# Nanobody substitutions against a NifU family Fe-S assembly protein

The target was a SUF system NifU family iron-sulfur cluster assembly protein from Verrucomicrobiota, or possibly one domain of it.

Target sequence: MNSELKALYRDTLLKHSREPKNKRVLKDADAYFELKNPLCGDLITLYLKVSRRMVSEATFEAQCCSICMASASMLTEQITQSDIEGGIEFADSLIESLLQPGFSIATLENEDIQSLAGVKSFPSRIRCATLPWEAFKGAVSRLI

The site was mostly helical, with hydrophobic Ile95, Leu99, Pro123 and Ile126, acidic Asp92, Glu96 and Glu134, and basic Arg127. Loops contributed Leu39, Gln100 and Pro101.

Starting nanobody: EVQLVESGGGLVQAGGSLRLSCVASGIDISNSYMAWYRQPPGNERDWVATIIPRRTFYADSVKGRFTVSRDNAKNTLYLQMNSLEPEDTATYYCWDYYHNIWGQGTLVTVSS

In silico complex, binder last:
């Protein structure tokens, strides 16, 4: 395992994967979206409850790798109590940053999420990190 | 069946130009996130360029010399390579984000 792959499994990422935040079904969700990565079998369902165009609660259930689990955990903390449009803009910025191995993810101003930067060197792992954010965009599309 | 097939590689002298093609089948690339990577002999695969619906991004080593584009009608991704240098010698691969699929690669050799 090279040094960049070892960095991928740093303390922050492992903590979120082992003790994910907001991993539960939200029975009275205003929207939810299920997404599967057919190549690795990662499966996530993201649940949203919204009030006045703000995400009041975000939860998820998943059967997925450590990267996807950690990313989903970080997502729920990032978007809770933020407006829907801001959450979509953040999701787009994250996905775009991970698709540019030459650019720093530090500009996203979230220290936990910066732990996902290691996937940039492993294209097969990028969607493990981005799948929860795609599911978030999917869930938002169903609020209309 | 999703498939990417690269072509257009070959032998070229330094300072020359070459255009690579990546023909996609089984997927519609018009709004996909796609990239070019290259693998120099004896080295790891390196990122070259990425295209998303409204933007393109380039590795510093190719910026200003290479241009990524796509033709949605032909479902084809292109890499225009100008001012080629011996250091650009590599097998070039196209990659699709959504399906995480690679083409077979096309060899570019740049001689001095």
């Amino acid at each position: 395992m090279n040094s960049e792959l070892k960095a991928l499994y740093r303390d922050t990422l492992l903590k979120h994967s082992r003790e994910p935040k907001n991993k539960r079904v939200l029975k009275d969700a205003d929207a939810y979206f299920e997404l599967k990565n057919p190549l690795c079998g990662d499966l996530i369902t993201l649940y949203l409850k919204v009030s006045r165009r703000m995400v009041s609660e975000a939860t998820f259930e998943a059967q997925c790798c450590s990267i996807c689990m950690a990313s989903a955990s970080m997502l729920t903390e990032q978007i809770t109590q933020s407006d829907i449009e801001g959450g979509i803009e953040f999701a787009d910025s994250l996905i775009e940053s991970l698709l540019q191995p030459g650019f720093s993810i530090a500009t996203l101003e979230n220290e936990d999420i910066q732990s996902l930067a290691g996937v940039k060197s492993f294209p097969s792992r990028i969607r493990c990190a981005t799948l929860p954010w795609e599911a978030f965009k999917g869930a938002v599309s169903r609020l209309i | 069946e999703v498939q990417l097939v690269e072509s257009g590689g070959g032998l070229v002298q330094a300072g020359g130009s070459l255009r690579l093609s990546c023909v996609a089948s089984g997927i519609d690339i018009s709004n996909s996130y796609m990239a070019w990577y290259r693998q120099p002999p004896g080295n790891e695969r390196d990122w070259v360029a990425t295209i998303i619906p409204r933007r393109t991004f380039y590795a510093d080593s190719v910026k200003g010399r290479f241009t990524v584009s796509r033709d949605n009608a032909k479902n084809t991704l292109y890499l225009q390579m100008n001012s080629l240098e011996p250091e650009d010698t590599a097998t070039y691969y196209c990659w699709d984000y959504y399906h995480n699929i690679w083409g077979q690669g096309t060899l570019v050799t740049v001689s001095s």

Numbering is sequential along each chain rather than by an antibody scheme. All structures and binding effects here are model predictions, and experiments might show otherwise. Every substitution was in the nanobody, and each variant was compared with the reference, the best design up to that point.

## p.Tyr33Lys/p.Arg55Tyr

This variant was predicted to be strongly deleterious. Tyr33 in CDR1 had rested against target Ile95 and Leu99, while Arg55 in CDR2 formed a salt bridge with target Glu96. No reliable binding mode emerged, perhaps because a charge replaced a ring beside hydrophobic residues, or because the bridge was gone.

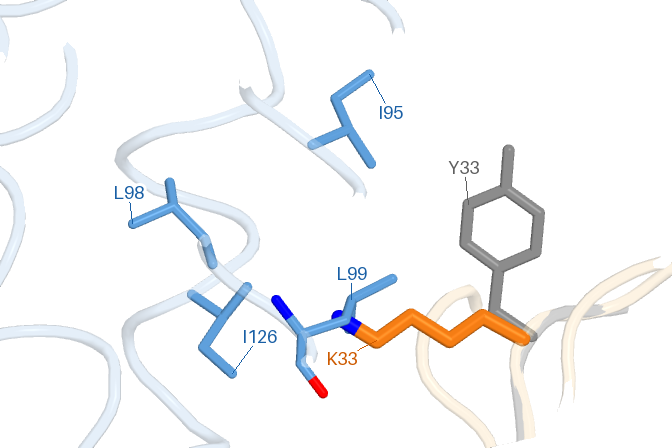
p.Tyr33Lys overlaid on the reference pose near target Ile95 and Leu99, with old side chains gray, new ones orange and target residues blue. These views use one predicted model apiece and draw its polar contacts as dashes; the text follows the consensus of the predictions, so the two can differ.

## p.Tyr97Ile/p.Tyr98Ala

Predicted affinity fell sharply with these CDR3 substitutions. Tyr97 had contacted target Leu99, Ile126 and Arg127 and hydrogen-bonded to Thr130 and Glu134; Tyr98 had leaned on Arg127. The variant could not be placed confidently, plausibly because the smaller side chains supplied less surface and no hydroxyl.

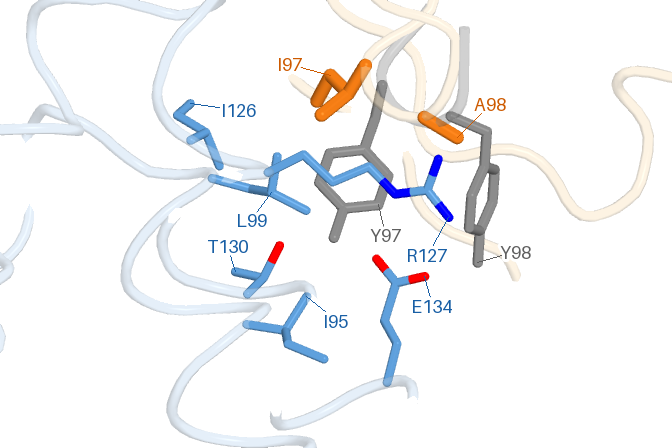
p.Tyr97Ile/p.Tyr98Ala overlaid on the reference pose near target Leu99, Ile126 and Arg127.

## p.Ile52Leu/p.Tyr97Trp

A large predicted loss followed this pair, and the pose became uncertain. Ile52 in CDR2 had touched target Glu96. Leucine branches differently, and tryptophan is bulkier than tyrosine and lacks its hydroxyl, so either might have fitted poorly.

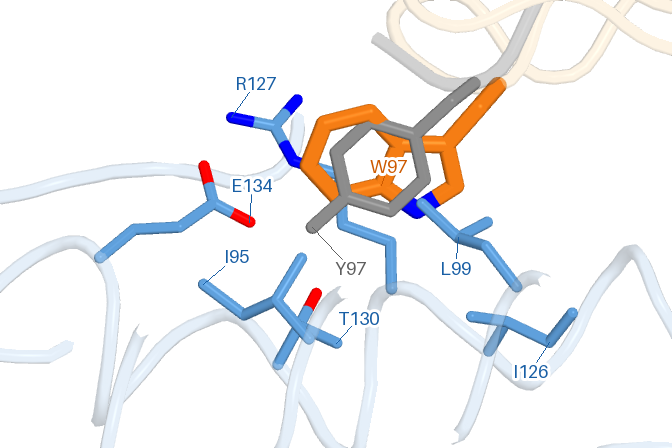
p.Tyr97Trp with target Leu99, Ile126, Thr130 and Glu134.

## p.Arg55Lys/p.Phe57Pro

These CDR2 substitutions were predicted to be beneficial, and the variant became the reference. Lys55 preserved the salt bridge to target Glu96. Pro57 kept phenylalanine's contact with target Gln100 and also reached Phe103. That extra contact or a stiffer backbone may have helped.

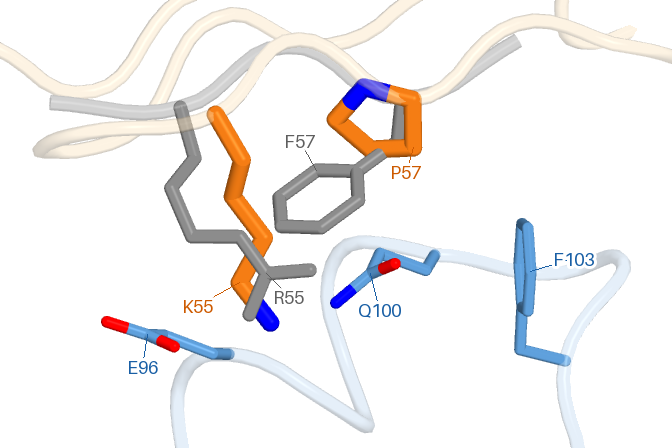
p.Arg55Lys/p.Phe57Pro with target Glu96, Gln100 and Phe103.

## p.Tyr97Ile/p.Tyr98Arg

Here predicted affinity dropped steeply, and no dependable pose was found. Isoleucine again could not supply Tyr97's hydrogen bonds to target Thr130 and Glu134. Residue 98, whose backbone had bonded to target Arg127, now carried a positive charge that Arg127 may have repelled.

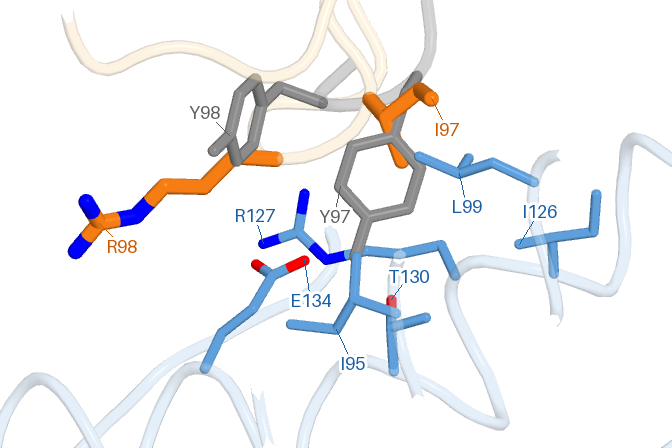
p.Tyr97Ile/p.Tyr98Arg with target Arg127, Thr130 and Glu134.

## p.Tyr98Asp/p.Asn100Glu

The predicted effect of this pair was strongly deleterious. Tyr98 had bonded to target Arg127 through its backbone, and Asn100 in CDR3 had contacted target Leu39 and Ser124. Acids near an arginine look reasonable, yet the model settled on no trustworthy pose, and the old contacts did not explain why.

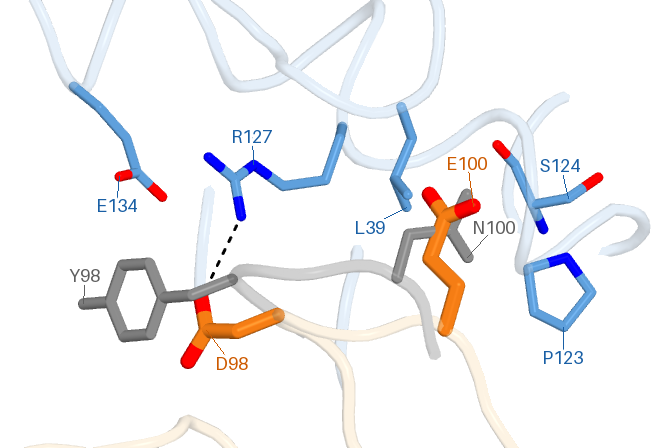
p.Tyr98Asp/p.Asn100Glu with target Leu39, Ser124 and Arg127.

## p.Ser32Ala/p.Arg54Ser/p.Tyr98Asp/p.Asn100Glu

Predicted affinity rose, making this the new reference. The pose shifted: Asp98 formed a salt bridge with target Arg127 and touched Leu39, while Glu100 hydrogen-bonded to the side chain and backbone of target Ser124. Binder positions 32 and 54 had lacked steady contacts; now Ala32 grazed target Arg127 and Ser54 bonded to Glu134.

Binder Tyr33 traded target Ile95 for Arg127 and Thr130, and Asn31 gained a backbone bond to Arg127. Binder Tyr37 lost its contact with target Pro123, and Thr50 its bond to Leu99. Since the acidic pair alone had fared badly, its benefit apparently depended on Ala32, Ser54 or both.

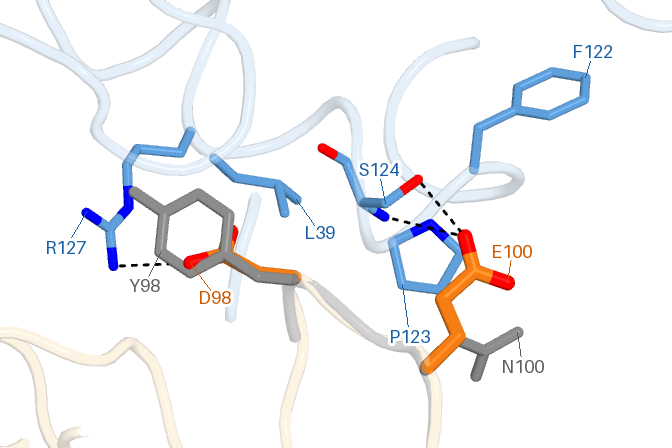
p.Tyr98Asp/p.Asn100Glu near target Leu39, Ser124 and Arg127, with the old binder overlaid on the new pose.

## p.Tyr33Phe/p.Ser54Gly

This variant was predicted to bind far more weakly. Both substitutions removed hydroxyls: Tyr33 had hydrogen-bonded to target Thr130, and Ser54 to target Glu134. The pose was no longer clear, suggesting that at least one of these polar anchors mattered.

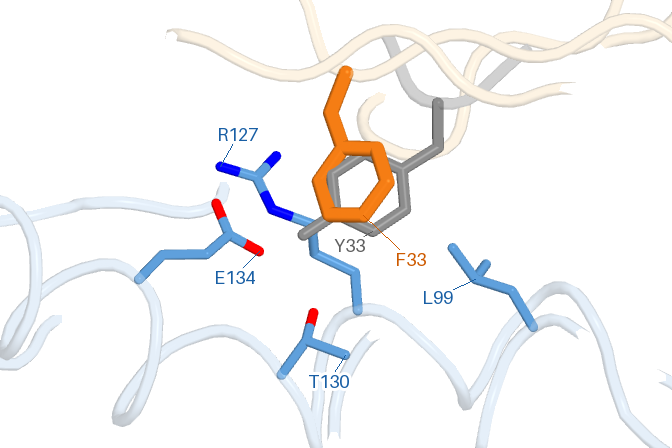
p.Tyr33Phe with target Leu99, Arg127, Thr130 and Glu134.

## p.Ile52Leu/p.Ser54Asn/p.Lys55Ile/p.Tyr97Phe

Together these were predicted to be severely deleterious. Ile52 and Tyr97 had both contacted target Leu99, Ser54 had bonded to Glu134, and Lys55 had bridged Asp92 and Glu96. Putting hydrophobic isoleucine beside those acids may have been costly, but without a credible pose the cause stayed open.

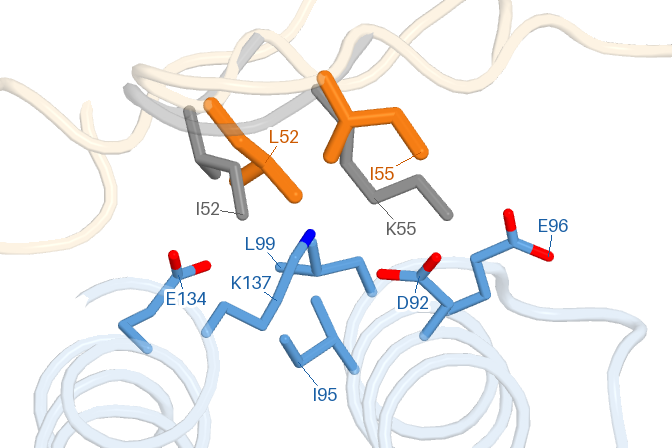
p.Ile52Leu and p.Lys55Ile overlaid on the reference pose near target Asp92, Glu96 and Leu99.

## p.Tyr33Glu/p.Thr50Tyr

Predicted affinity fell heavily, and the model could not position the variant reliably. Tyr33 and CDR2's Thr50 had both lain against target Leu99. Glutamate brought negative charge near that leucine and target Glu134, while tyrosine may have overcrowded threonine's space.

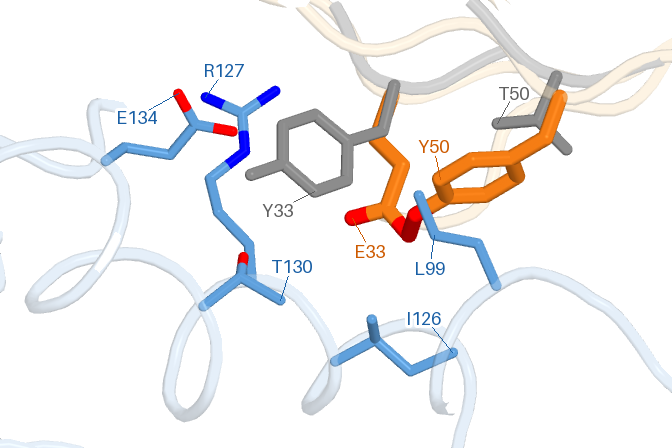
p.Tyr33Glu/p.Thr50Tyr overlaid on the reference pose near target Leu99 and Glu134.

## p.Asn31Phe/p.Ala32Leu/p.Lys55Phe/p.Glu100Tyr

These substitutions were also predicted to be strongly deleterious. Phe31 and Leu32 added no contacts. Phe55 touched target Asp92 and Ile95 but made no salt bridges, and Tyr100 kept target Pro123 but lost the Ser124 hydrogen bonds. Binder Ile52, Pro57 and Trp95 lost contacts too. Tyr33's gains at target Thr130 and Glu134 apparently could not compensate.

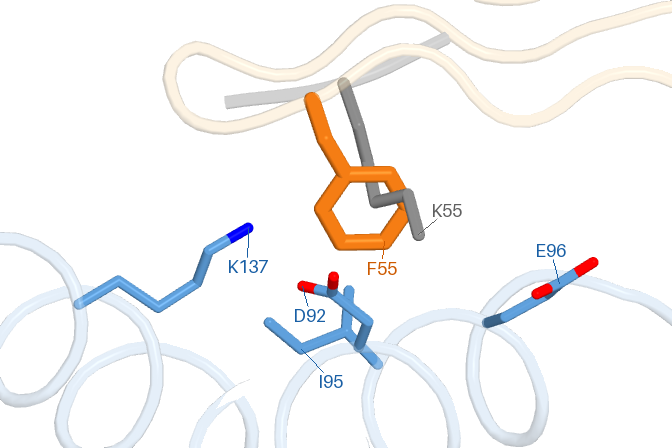
p.Lys55Phe with target Asp92, Ile95 and Glu96.

## p.Asn31Asp/p.Pro57Met

This pair was predicted to be beneficial and was carried forward as the reference. Asp31 retained the backbone bond to target Arg127. Whereas Pro57 had touched target Gln100, Met57 lay against Glu96 and Leu99, where its flexible, nonpolar side chain plausibly fitted well. Binder Tyr97 gained a bond to Leu99's backbone, while Thr50 lost contact there. Neither substitution was tested alone.

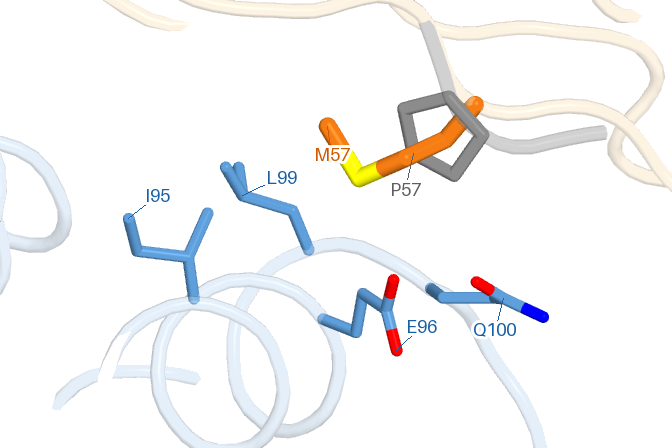
p.Pro57Met with target Glu96, Leu99 and Gln100.

## p.Asp31Arg/p.Lys55Arg

The predicted effect was neutral, so the reference stayed. Residue 31 bonded to target Arg127 through its backbone, which probably explained its tolerance of charge reversal. Arg55 kept the bridges to target Asp92 and Glu96 but came close to like-charged Lys137.

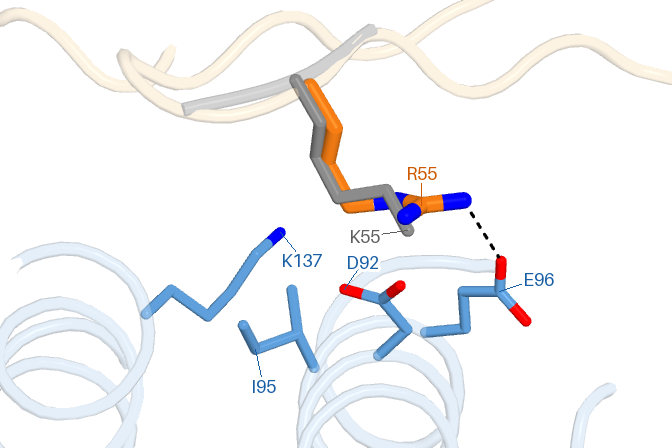
p.Lys55Arg with target Asp92, Glu96 and Lys137.

## p.Lys55Asn/p.Tyr97Phe

Predicted affinity barely moved, and the variant was not kept. Asn55 only brushed target Asp92 and Glu96. Phe97 lost the hydrogen bond to target Leu99 but still contacted Leu99 and Ile126, added Pro123 and kept its backbone bond to Ser124. Binder Thr50 regained a bond to Leu99. Both the salt bridges and the hydroxyl thus seemed dispensable here.

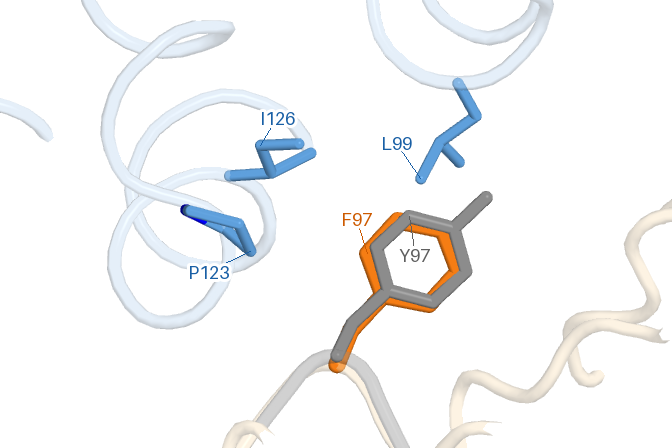
p.Tyr97Phe with target Leu99, Pro123 and Ile126.

## p.Ala32Ser/p.Tyr97Gln

This variant was predicted to be deleterious. Ser32 grazed target Arg127 just as alanine had. Gln97 touched only target Pro123, giving up Leu99, Ile126 and the Ser124 backbone bond, so losing the ring from this hydrophobic patch was the likelier cause.

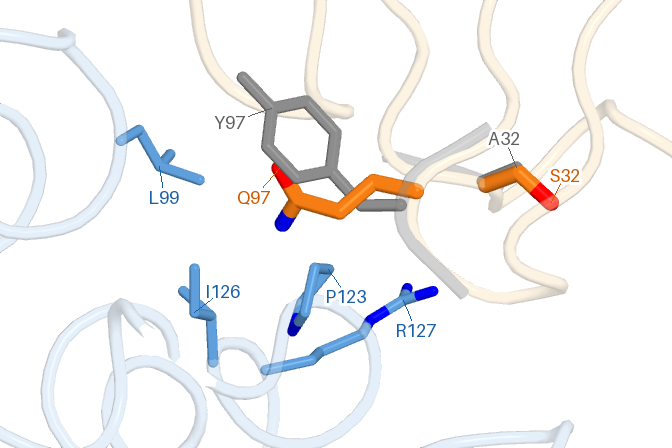
p.Ala32Ser/p.Tyr97Gln with target Leu99, Pro123, Ile126 and Arg127.

## p.Tyr33Asp/p.Tyr97Val/p.Asp98Asn/p.His99Tyr

Predicted affinity plunged, leaving no convincing pose. The variant lacked both rings that had covered target Leu99 and the charge that had paired with target Arg127. It also replaced binder His99, which had touched target Leu39. Any of these could have contributed.

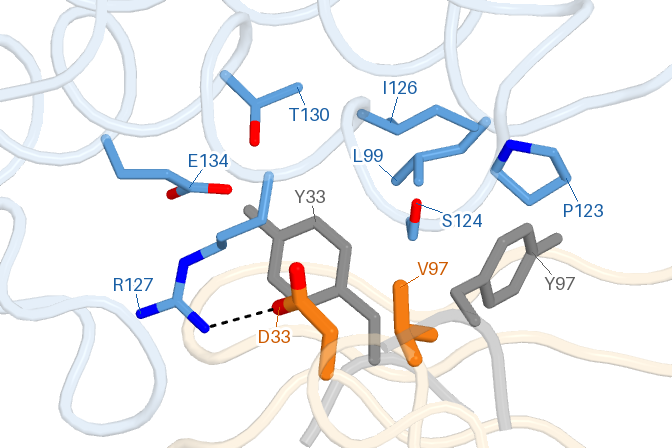
p.Tyr33Asp and p.Tyr97Val with target Leu99, Ile126, Thr130 and Glu134.

## p.Ile52Lys/p.Asp98Ala

A strongly deleterious effect was predicted, again with an unresolved pose. Lysine put a charge where Ile52 had met target Leu99, and alanine could not maintain Asp98's salt bridge to target Arg127. Either might have undermined the interface.

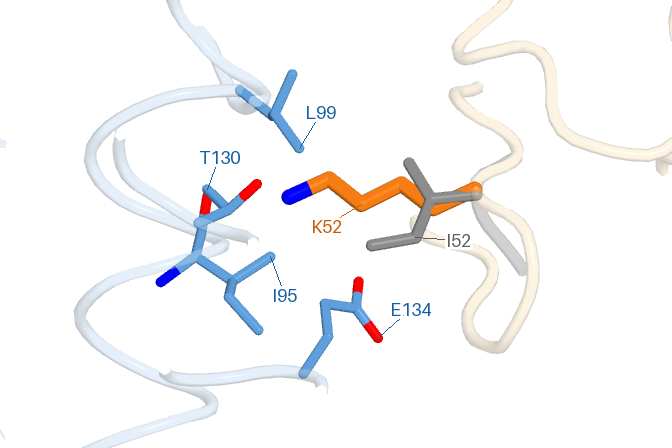
p.Ile52Lys overlaid on the reference pose near target Ile95 and Leu99.

## p.Lys55Arg/p.Met57Leu

These conservative substitutions were predicted to be neutral, leaving the reference unchanged. Arg55 still bridged target Asp92 and Glu96, and Leu57 covered Glu96 and Leu99 as methionine had. Binder Thr50 regained contact with Leu99, while Tyr97 lost its hydrogen bond there.

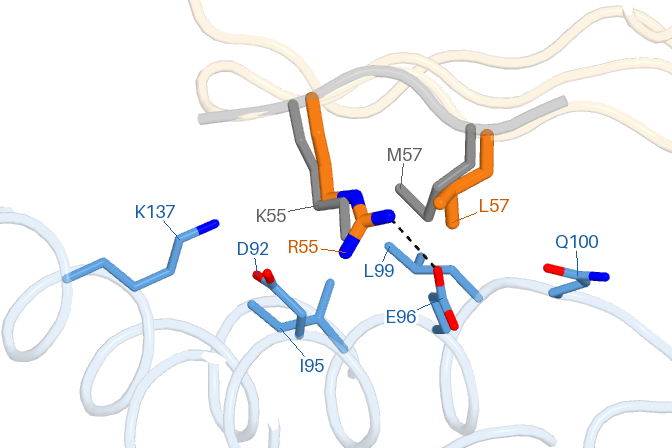
p.Lys55Arg/p.Met57Leu with target Asp92, Glu96 and Leu99.

## The resulting design

The best design was the reference established by p.Asn31Asp/p.Pro57Met. Relative to the start it carried p.Asn31Asp/p.Ser32Ala/p.Arg54Ser/p.Arg55Lys/p.Phe57Met/p.Tyr98Asp/p.Asn100Glu. Its predicted binding was far better, and its interface was modelled with confidence.

Final nanobody: EVQLVESGGGLVQAGGSLRLSCVASGIDISDAYMAWYRQPPGNERDWVATIIPSKTMYADSVKGRFTVSRDNAKNTLYLQMNSLEPEDTATYYCWDYDHEIWGQGTLVTVSS

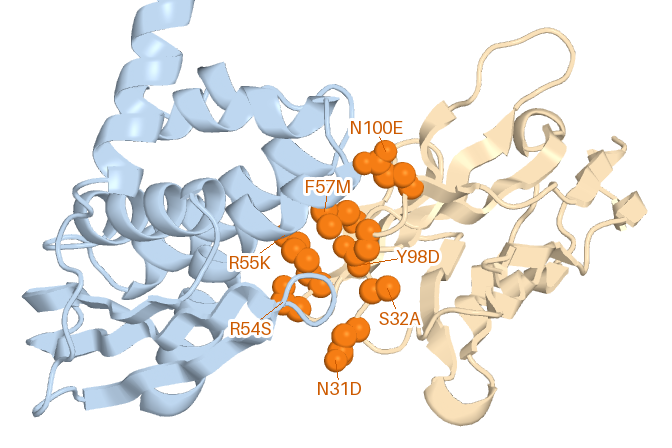
The whole final complex, with the target pale blue, the binder pale orange and side chains that differ from the start as orange spheres.

## What the predictions favored

The predictions favored nonpolar cover over target Leu99 and Ile126: tyrosine or phenylalanine at binder position 97, isoleucine at 52, methionine or leucine at 57, and tyrosine at 33, which also bonded to target Thr130 and Glu134. Binder Trp47 against target Gln100 and Pro101, and Trp95 against Pro123, were never varied.

Around that core they favored matched polar groups: binder Ser54 for target Glu134, Asp98 for Arg127 and Glu100 for Ser124. The two acids were beneficial only when introduced with Ala32 and Ser54. Position 55, facing target Asp92 and Glu96, accepted lysine, arginine or, alongside Phe97, asparagine, and position 31 tolerated either charge.

The predictions argued against replacing Tyr33 or Ile52, removing Asp98's charge, putting a hydrophobic residue at 55, or using tryptophan or a nonaromatic residue at 97. Every variant combined substitutions, so these position-by-position preferences remained inferences.